Q: What chemical problem does this site pose for a binder?

A: It mixes opposite charges with greasy surface. The target, a HEAT repeat domain-containing protein from Nocardioides, presents a strip of acidic side chains, a pair of arginines and exposed hydrophobic residues, mostly on helices. A binder has to cover the nonpolar parts while giving the nearby charges suitable partners.

Q: Here is the target: MRAGTNQFSDPQPTSRAGLAESIEADDPDLISERLIALSLTDVDPDWLTGRSIELASHRSPQVRRAAVVALGHIARVHRAIDADVVLPHLRAMSDDPELAGAAADALDDIEMFAGDVHDRGTDG

And here is the starting design, a 63-residue minibinder: MDFEKFLEENIYFQSKIKDLLELAGASREYFERLFKRIKREAEAQGLEEVLEVLEMIWKEFAA

How do they meet?

A: Every structure and outcome here is computed, with no affinity measurement behind it. On the binder's second helix, Tyr12 lies against target Leu40, Ser15 hydrogen-bonds to target Arg76, Asp19 and Glu22 face target Arg76 and Arg79, and Leu23 meets target Phe113. On its third helix, Tyr30 and Leu34 cover target Met112, while Arg33, Arg37 and Arg40 pair with the acidic strip of Asp105, Asp108, Asp109 and Glu111. Each round is compared with the baseline, the best design so far.

Q: Which direction does predicted binding move with Y12L/E22Q?

A: Nowhere much; predicted binding stays about flat. Leucine rests against target Leu40 as Tyr12 does, and Gln22 replaces the salt bridge to target Arg79 with a hydrogen bond. Both contacts survive in some form, which may explain the tolerance. The baseline stays.

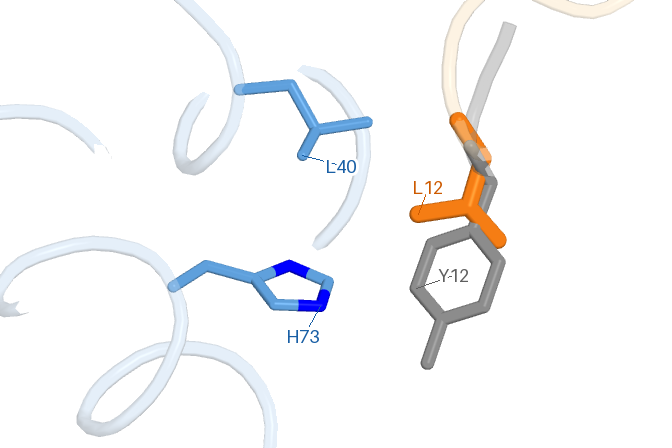
Y12L beside target Leu40 and His73, with the old side chain in gray, the new one in orange and target residues in blue. These views use one predicted model apiece and draw its polar contacts as dashes; a bond that most other predictions lack is treated as absent in the text.

Q: What would you expect from D19G/R33K?

A: Expect weaker binding. Binder Asp19 forms salt bridges with target Arg76 and Arg79, whereas glycine only grazes Phe113 and tends to loosen a helix. Lys33 keeps the bridge to target Asp108 and touches Met112, but loses Glu111. Either swap could be responsible, and neither is kept.

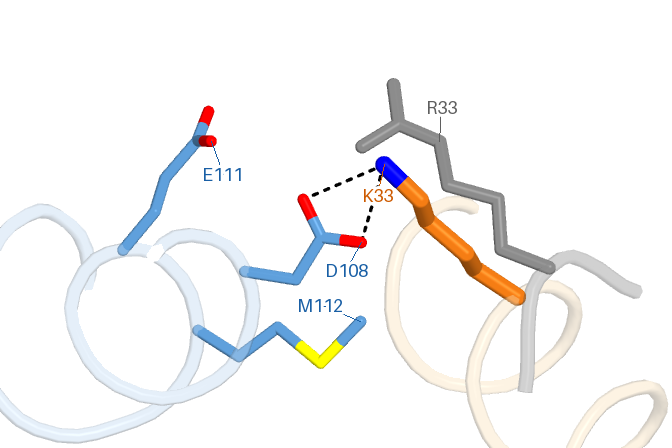
R33K near target Asp108, Glu111 and Met112.

Q: Relative to the baseline, would R33Y be expected to raise or lower binding?

A: Lower it sharply, by prediction. Binder Arg33 bridges target Asp108 and Glu111, and tyrosine has no positive charge to offer them. The variant finds no reliable placement on the target, so its own contacts cannot be described. It is dropped.

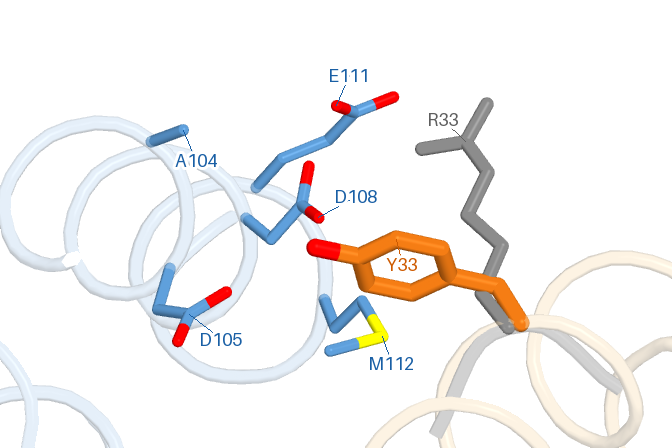
R33Y, laid onto the earlier design's pose, with target Ala104, Asp105, Asp108, Glu111 and Met112.

Q: Is L34F predicted to reduce how well the binder holds on?

A: No, the modelled hold becomes much firmer. On the third helix, Leu34 reaches only target Met112, while phenylalanine also reaches Arg76 and Phe113. The broad ring probably fills the space better, and aromatic faces suit methionine, arginine and other rings. This design becomes the baseline.

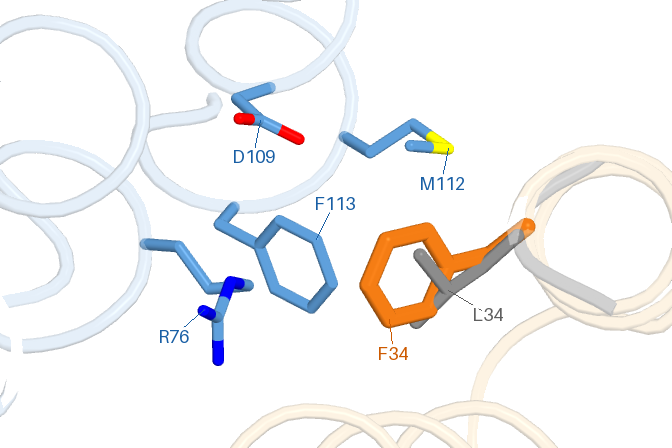
L34F among target Arg76, Asp109, Met112 and Phe113, with the old binder laid onto the new pose.

Q: Would R28Q compromise the modelled hold?

A: Unlikely; the predicted hold stays about the same. Binder position 28 is on the third helix but has no lasting contact with the target as either residue, so its charge seems to matter little. The swap is not carried forward.

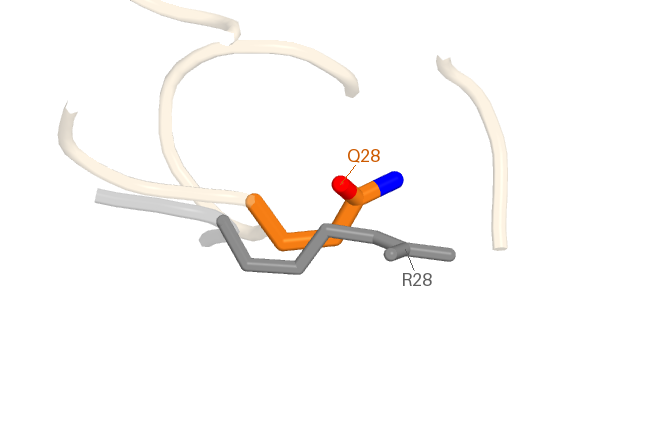
R28Q, with no target residue close enough to be drawn.

Q: Which way does computed binding go with R33Q?

A: Steeply downward in the prediction. Glutamine still lies against target Met112, as Arg33 does in this baseline, but the salt bridges to Asp108 and Glu111 disappear and the binder shifts. A neutral polar group appears to be a poor substitute for the charge. Arg33 stays.

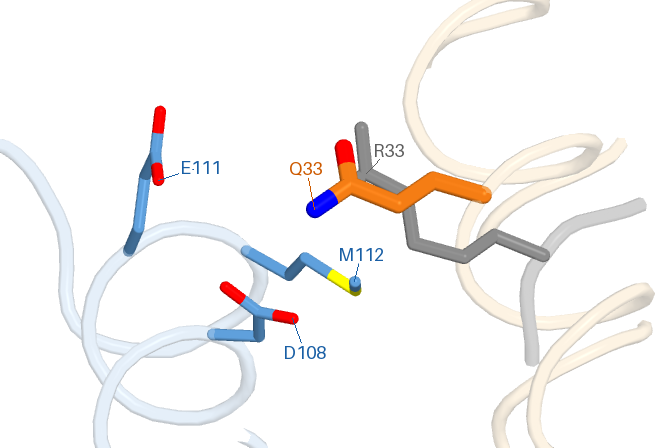
R33Q beside target Asp108, Glu111 and Met112.

Q: What should I expect from R33K alone?

A: Weaker binding is predicted. Lysine retains target Asp108 and Met112 but lets go of Glu111. The penalty is milder than with glutamine or tyrosine, suggesting that charge does part of the job and arginine's longer reach and forked tip do the rest. The baseline stands.

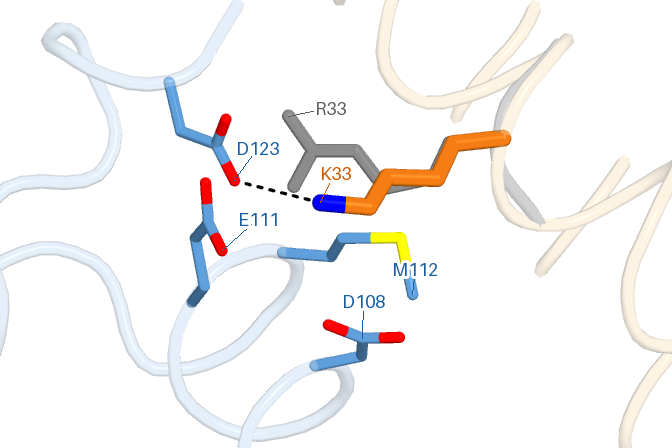
R33K with target Asp108, Glu111, Met112 and Asp123, the old binder laid onto the new pose.

Q: Is L23F/Y30W predicted to raise or lower binding?

A: It is expected to lower it. Phe23 extends beyond target Phe113 to Arg79 and Met112, while Trp30 meets Met112 and Phe113 but gives up Tyr30's hydrogen bond to Glu111. The binder moves, its Arg33 loses target Glu111, and its Phe34 loses Met112. The larger rings may crowd out useful contacts, and both are discarded.

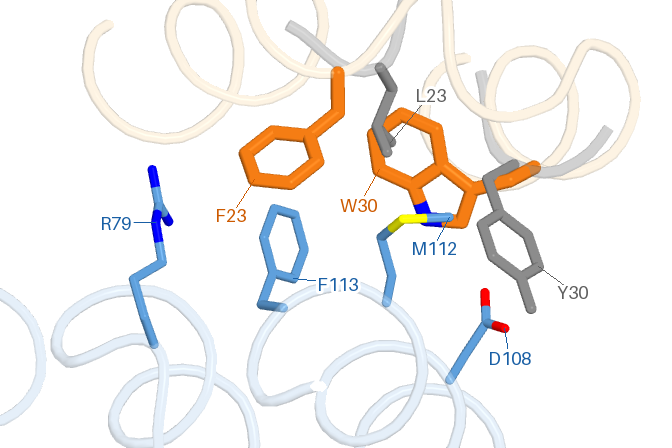
L23F/Y30W with target Arg79, Asp108, Met112 and Phe113, the old binder laid onto the new pose.

Q: Does L23T loosen the binder's predicted grip?

A: Yes, the computed grip is far weaker. Threonine still touches target Phe113, but the pose changes and binder Tyr30 no longer rests on target Glu111. Shorter, more polar and less comfortable in a helix, threonine probably covers the ring less well. Leu23 remains.

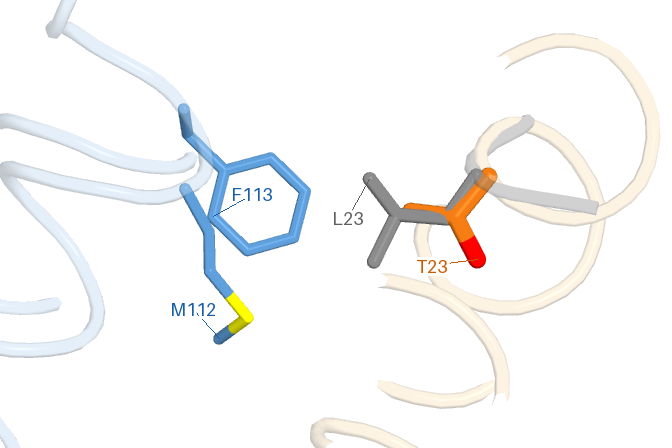
L23T next to target Met112 and Phe113.

Q: Would I11P/Y30G be expected to compromise the hold?

A: Unlikely; the hold is predicted to tighten. Pro11, at the start of the second helix, lightly brushes target Leu40. Gly30 surrenders tyrosine's contacts with target Glu111 and only skims Met112. Elsewhere, binder Lys16 gains contact with target His73, and Arg37 gains a salt bridge to Asp108. Proline may settle the start of the helix, or losing the ring may allow closer seating, but their effects cannot be separated. Both enter the baseline.

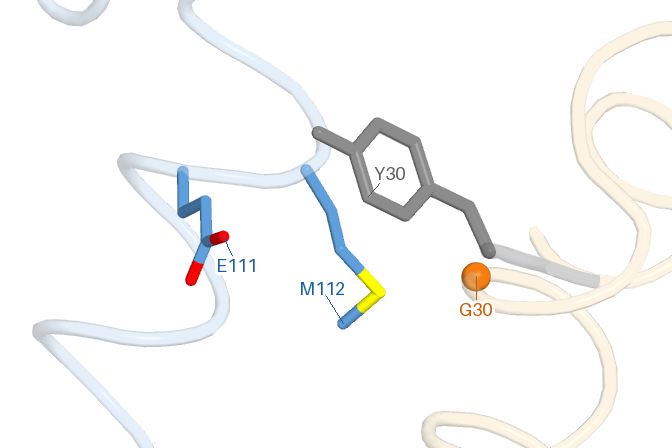
Y30G near target Glu111 and Met112.

Q: Which direction does modelled binding take with Y12E/E41N?

A: Upward, according to the prediction. Tyr12 in this baseline lies against target Ile36, Leu40 and His73; glutamate gives up Leu40 but adds a hydrogen bond to His73. On the third helix, Asn41 hydrogen-bonds to target Asp105, where Glu41 puts like charges together. The binder shifts, losing its Lys16 contact with His73 and its Arg40 bridge to Asp105. The new bond and the relieved repulsion plausibly outweigh those losses, though neither swap is tested alone. Both are carried forward.

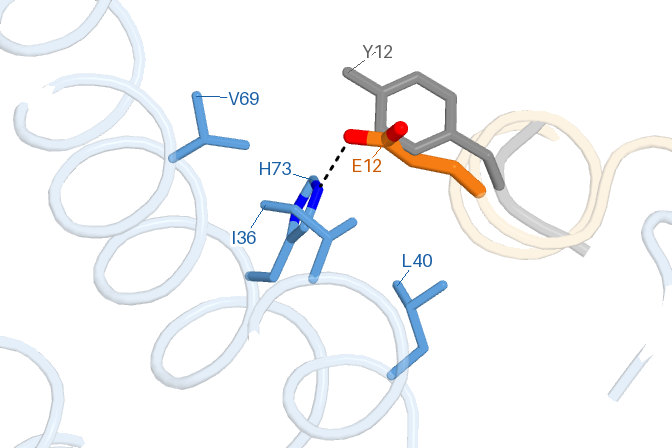
Y12E among target Ile36, Leu40, Val69 and His73.

Q: What would you expect with E8Q/E12A?

A: Expect much weaker binding. Ala12 loses glutamate's contacts with target Ile36 and His73, hydrogen bond included, and scarcely reaches Leu40 as the pose shifts. Position 8, on the binder's first helix, has no stable target contact either way. Position 12 offers the visible explanation, but Gln8 may contribute. Neither is kept.

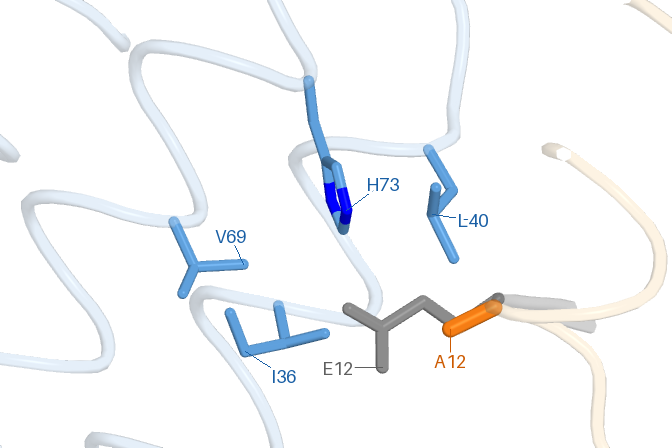
E12A with target Ile36, Leu40, Val69 and His73.

Q: Against the baseline, would E9F/E12R be expected to raise or lower binding?

A: Lower it greatly, in the model. Arg12 lies along target Ile36 and Leu40 but loses His73, which may prefer an acidic partner. Position 9, in the binder's loop after the first helix, makes no sustained target contact before or after, so its share is unclear. The baseline holds.

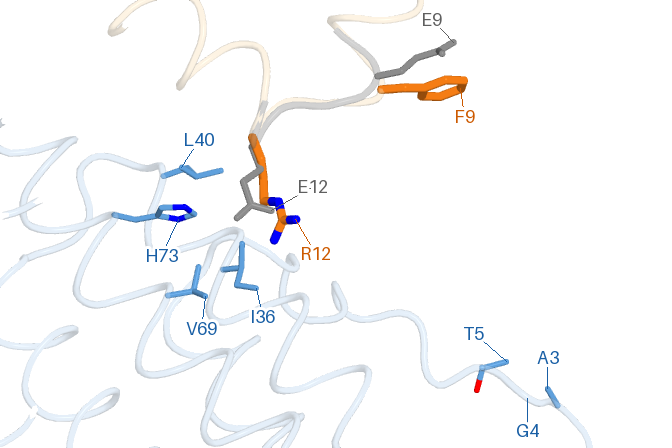
E9F/E12R with target Ala3, Gly4, Thr5, Ile36, Leu40, Val69 and His73.

Q: Does N10L reduce the computed hold on the target?

A: Yes, the predicted hold drops a long way. Neither residue at this binder loop position stays in touch with the target, so contacts do not explain it. Asparagine often supports turns and caps helices, and might help position the second helix. Asn10 stays.

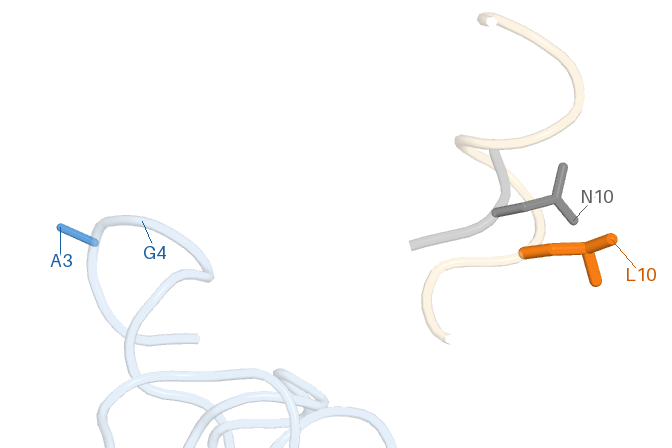
N10L near target Ala3 and Gly4.

Q: Would E8S/E9N compromise the modelled hold?

A: Yes, and severely, by prediction. Neither binder position engages the target steadily, before or after, although Arg33 loses its contact with target Met112. That hardly explains so large a fall; a change in the loop's shape or charge is a possibility. The pair is dropped.

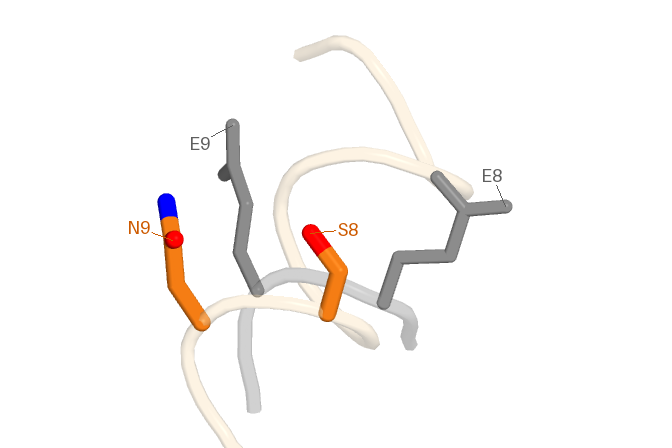
E8S/E9N, with the old binder laid onto the new pose and no target residue close enough to be drawn.

Q: Where does predicted binding move with E4D/L7R?

A: Far downward, as computed. Both positions are on the binder's first helix and lack persistent target contacts. Yet the pose shifts, binder Asp19 no longer nestles against target Arg76, and Asn41 loses its hydrogen bond to Asp105. Replacing leucine with a charged residue may disturb the binder's own packing, though Asp4 could also matter. The baseline is unchanged.

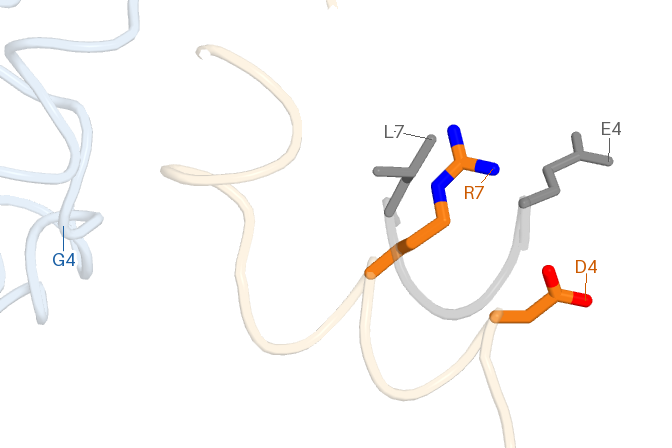
E4D/L7R with target Gly4.

Q: What would you expect from N10Q/K16E?

A: Expect weaker binding, probably. Glu16, on the second helix, sits against target His73 and Arg76, which Lys16 only grazes, while Gln10 remains out of steady contact. The added contact does not explain the decline. Disturbing Asn10 might, given the leucine result, but this pair cannot settle it. Neither swap is kept.

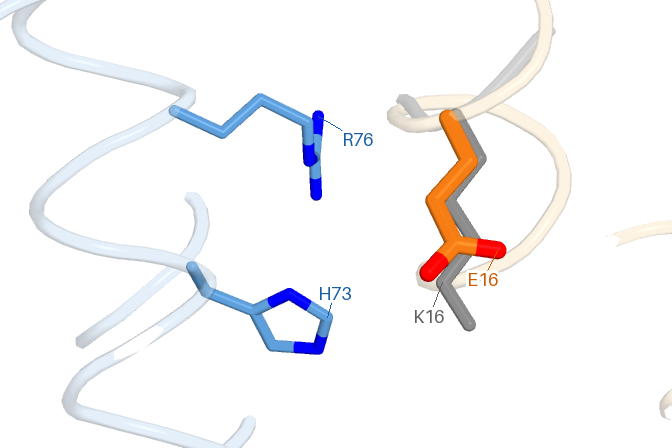
K16E beside target His73 and Arg76.

Q: Which design is best overall?

A: The one carrying I11P/Y12E/Y30G/L34F/E41N. It is predicted to bind far better than the start, with a confidently modelled interface.

Its sequence is: MDFEKFLEENPEFQSKIKDLLELAGASREGFERFFKRIKRNAEAQGLEEVLEVLEMIWKEFAA

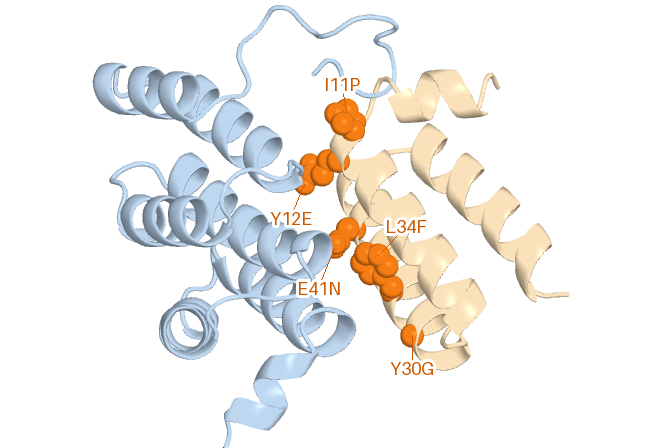
The final complex, with the target in pale blue, the binder in pale orange and side chains that differ from the start as orange spheres.

Q: What does this target want from a binder?

A: The predictions favor a hydrophobic center with matched charges around it. At the center, binder Phe34 spans target Arg76, Met112 and Phe113, and Leu23 adds cover on Phe113. Along the acidic strip, position 33 needs arginine to reach both Asp108 and Glu111, while Arg37 pairs with Asp105, Asp108 and Asp109. Opposite target Arg76 and Arg79, the best design keeps Ser15 and the acidic Asp19 and Glu22, though Gln22 appears tolerable.

With support only from paired swaps, the predictions also favor glutamate at binder position 12 for target His73, neutral asparagine at 41 beside Asp105, and Pro11 together with Gly30.

They argue against lysine, glutamine or tyrosine at 33, threonine at 23, and enlarging 23 and 30 together. They also favor preserving the binder's first helix and following loop, particularly Asn10, where swaps can cost predicted binding without any steady contact with the target.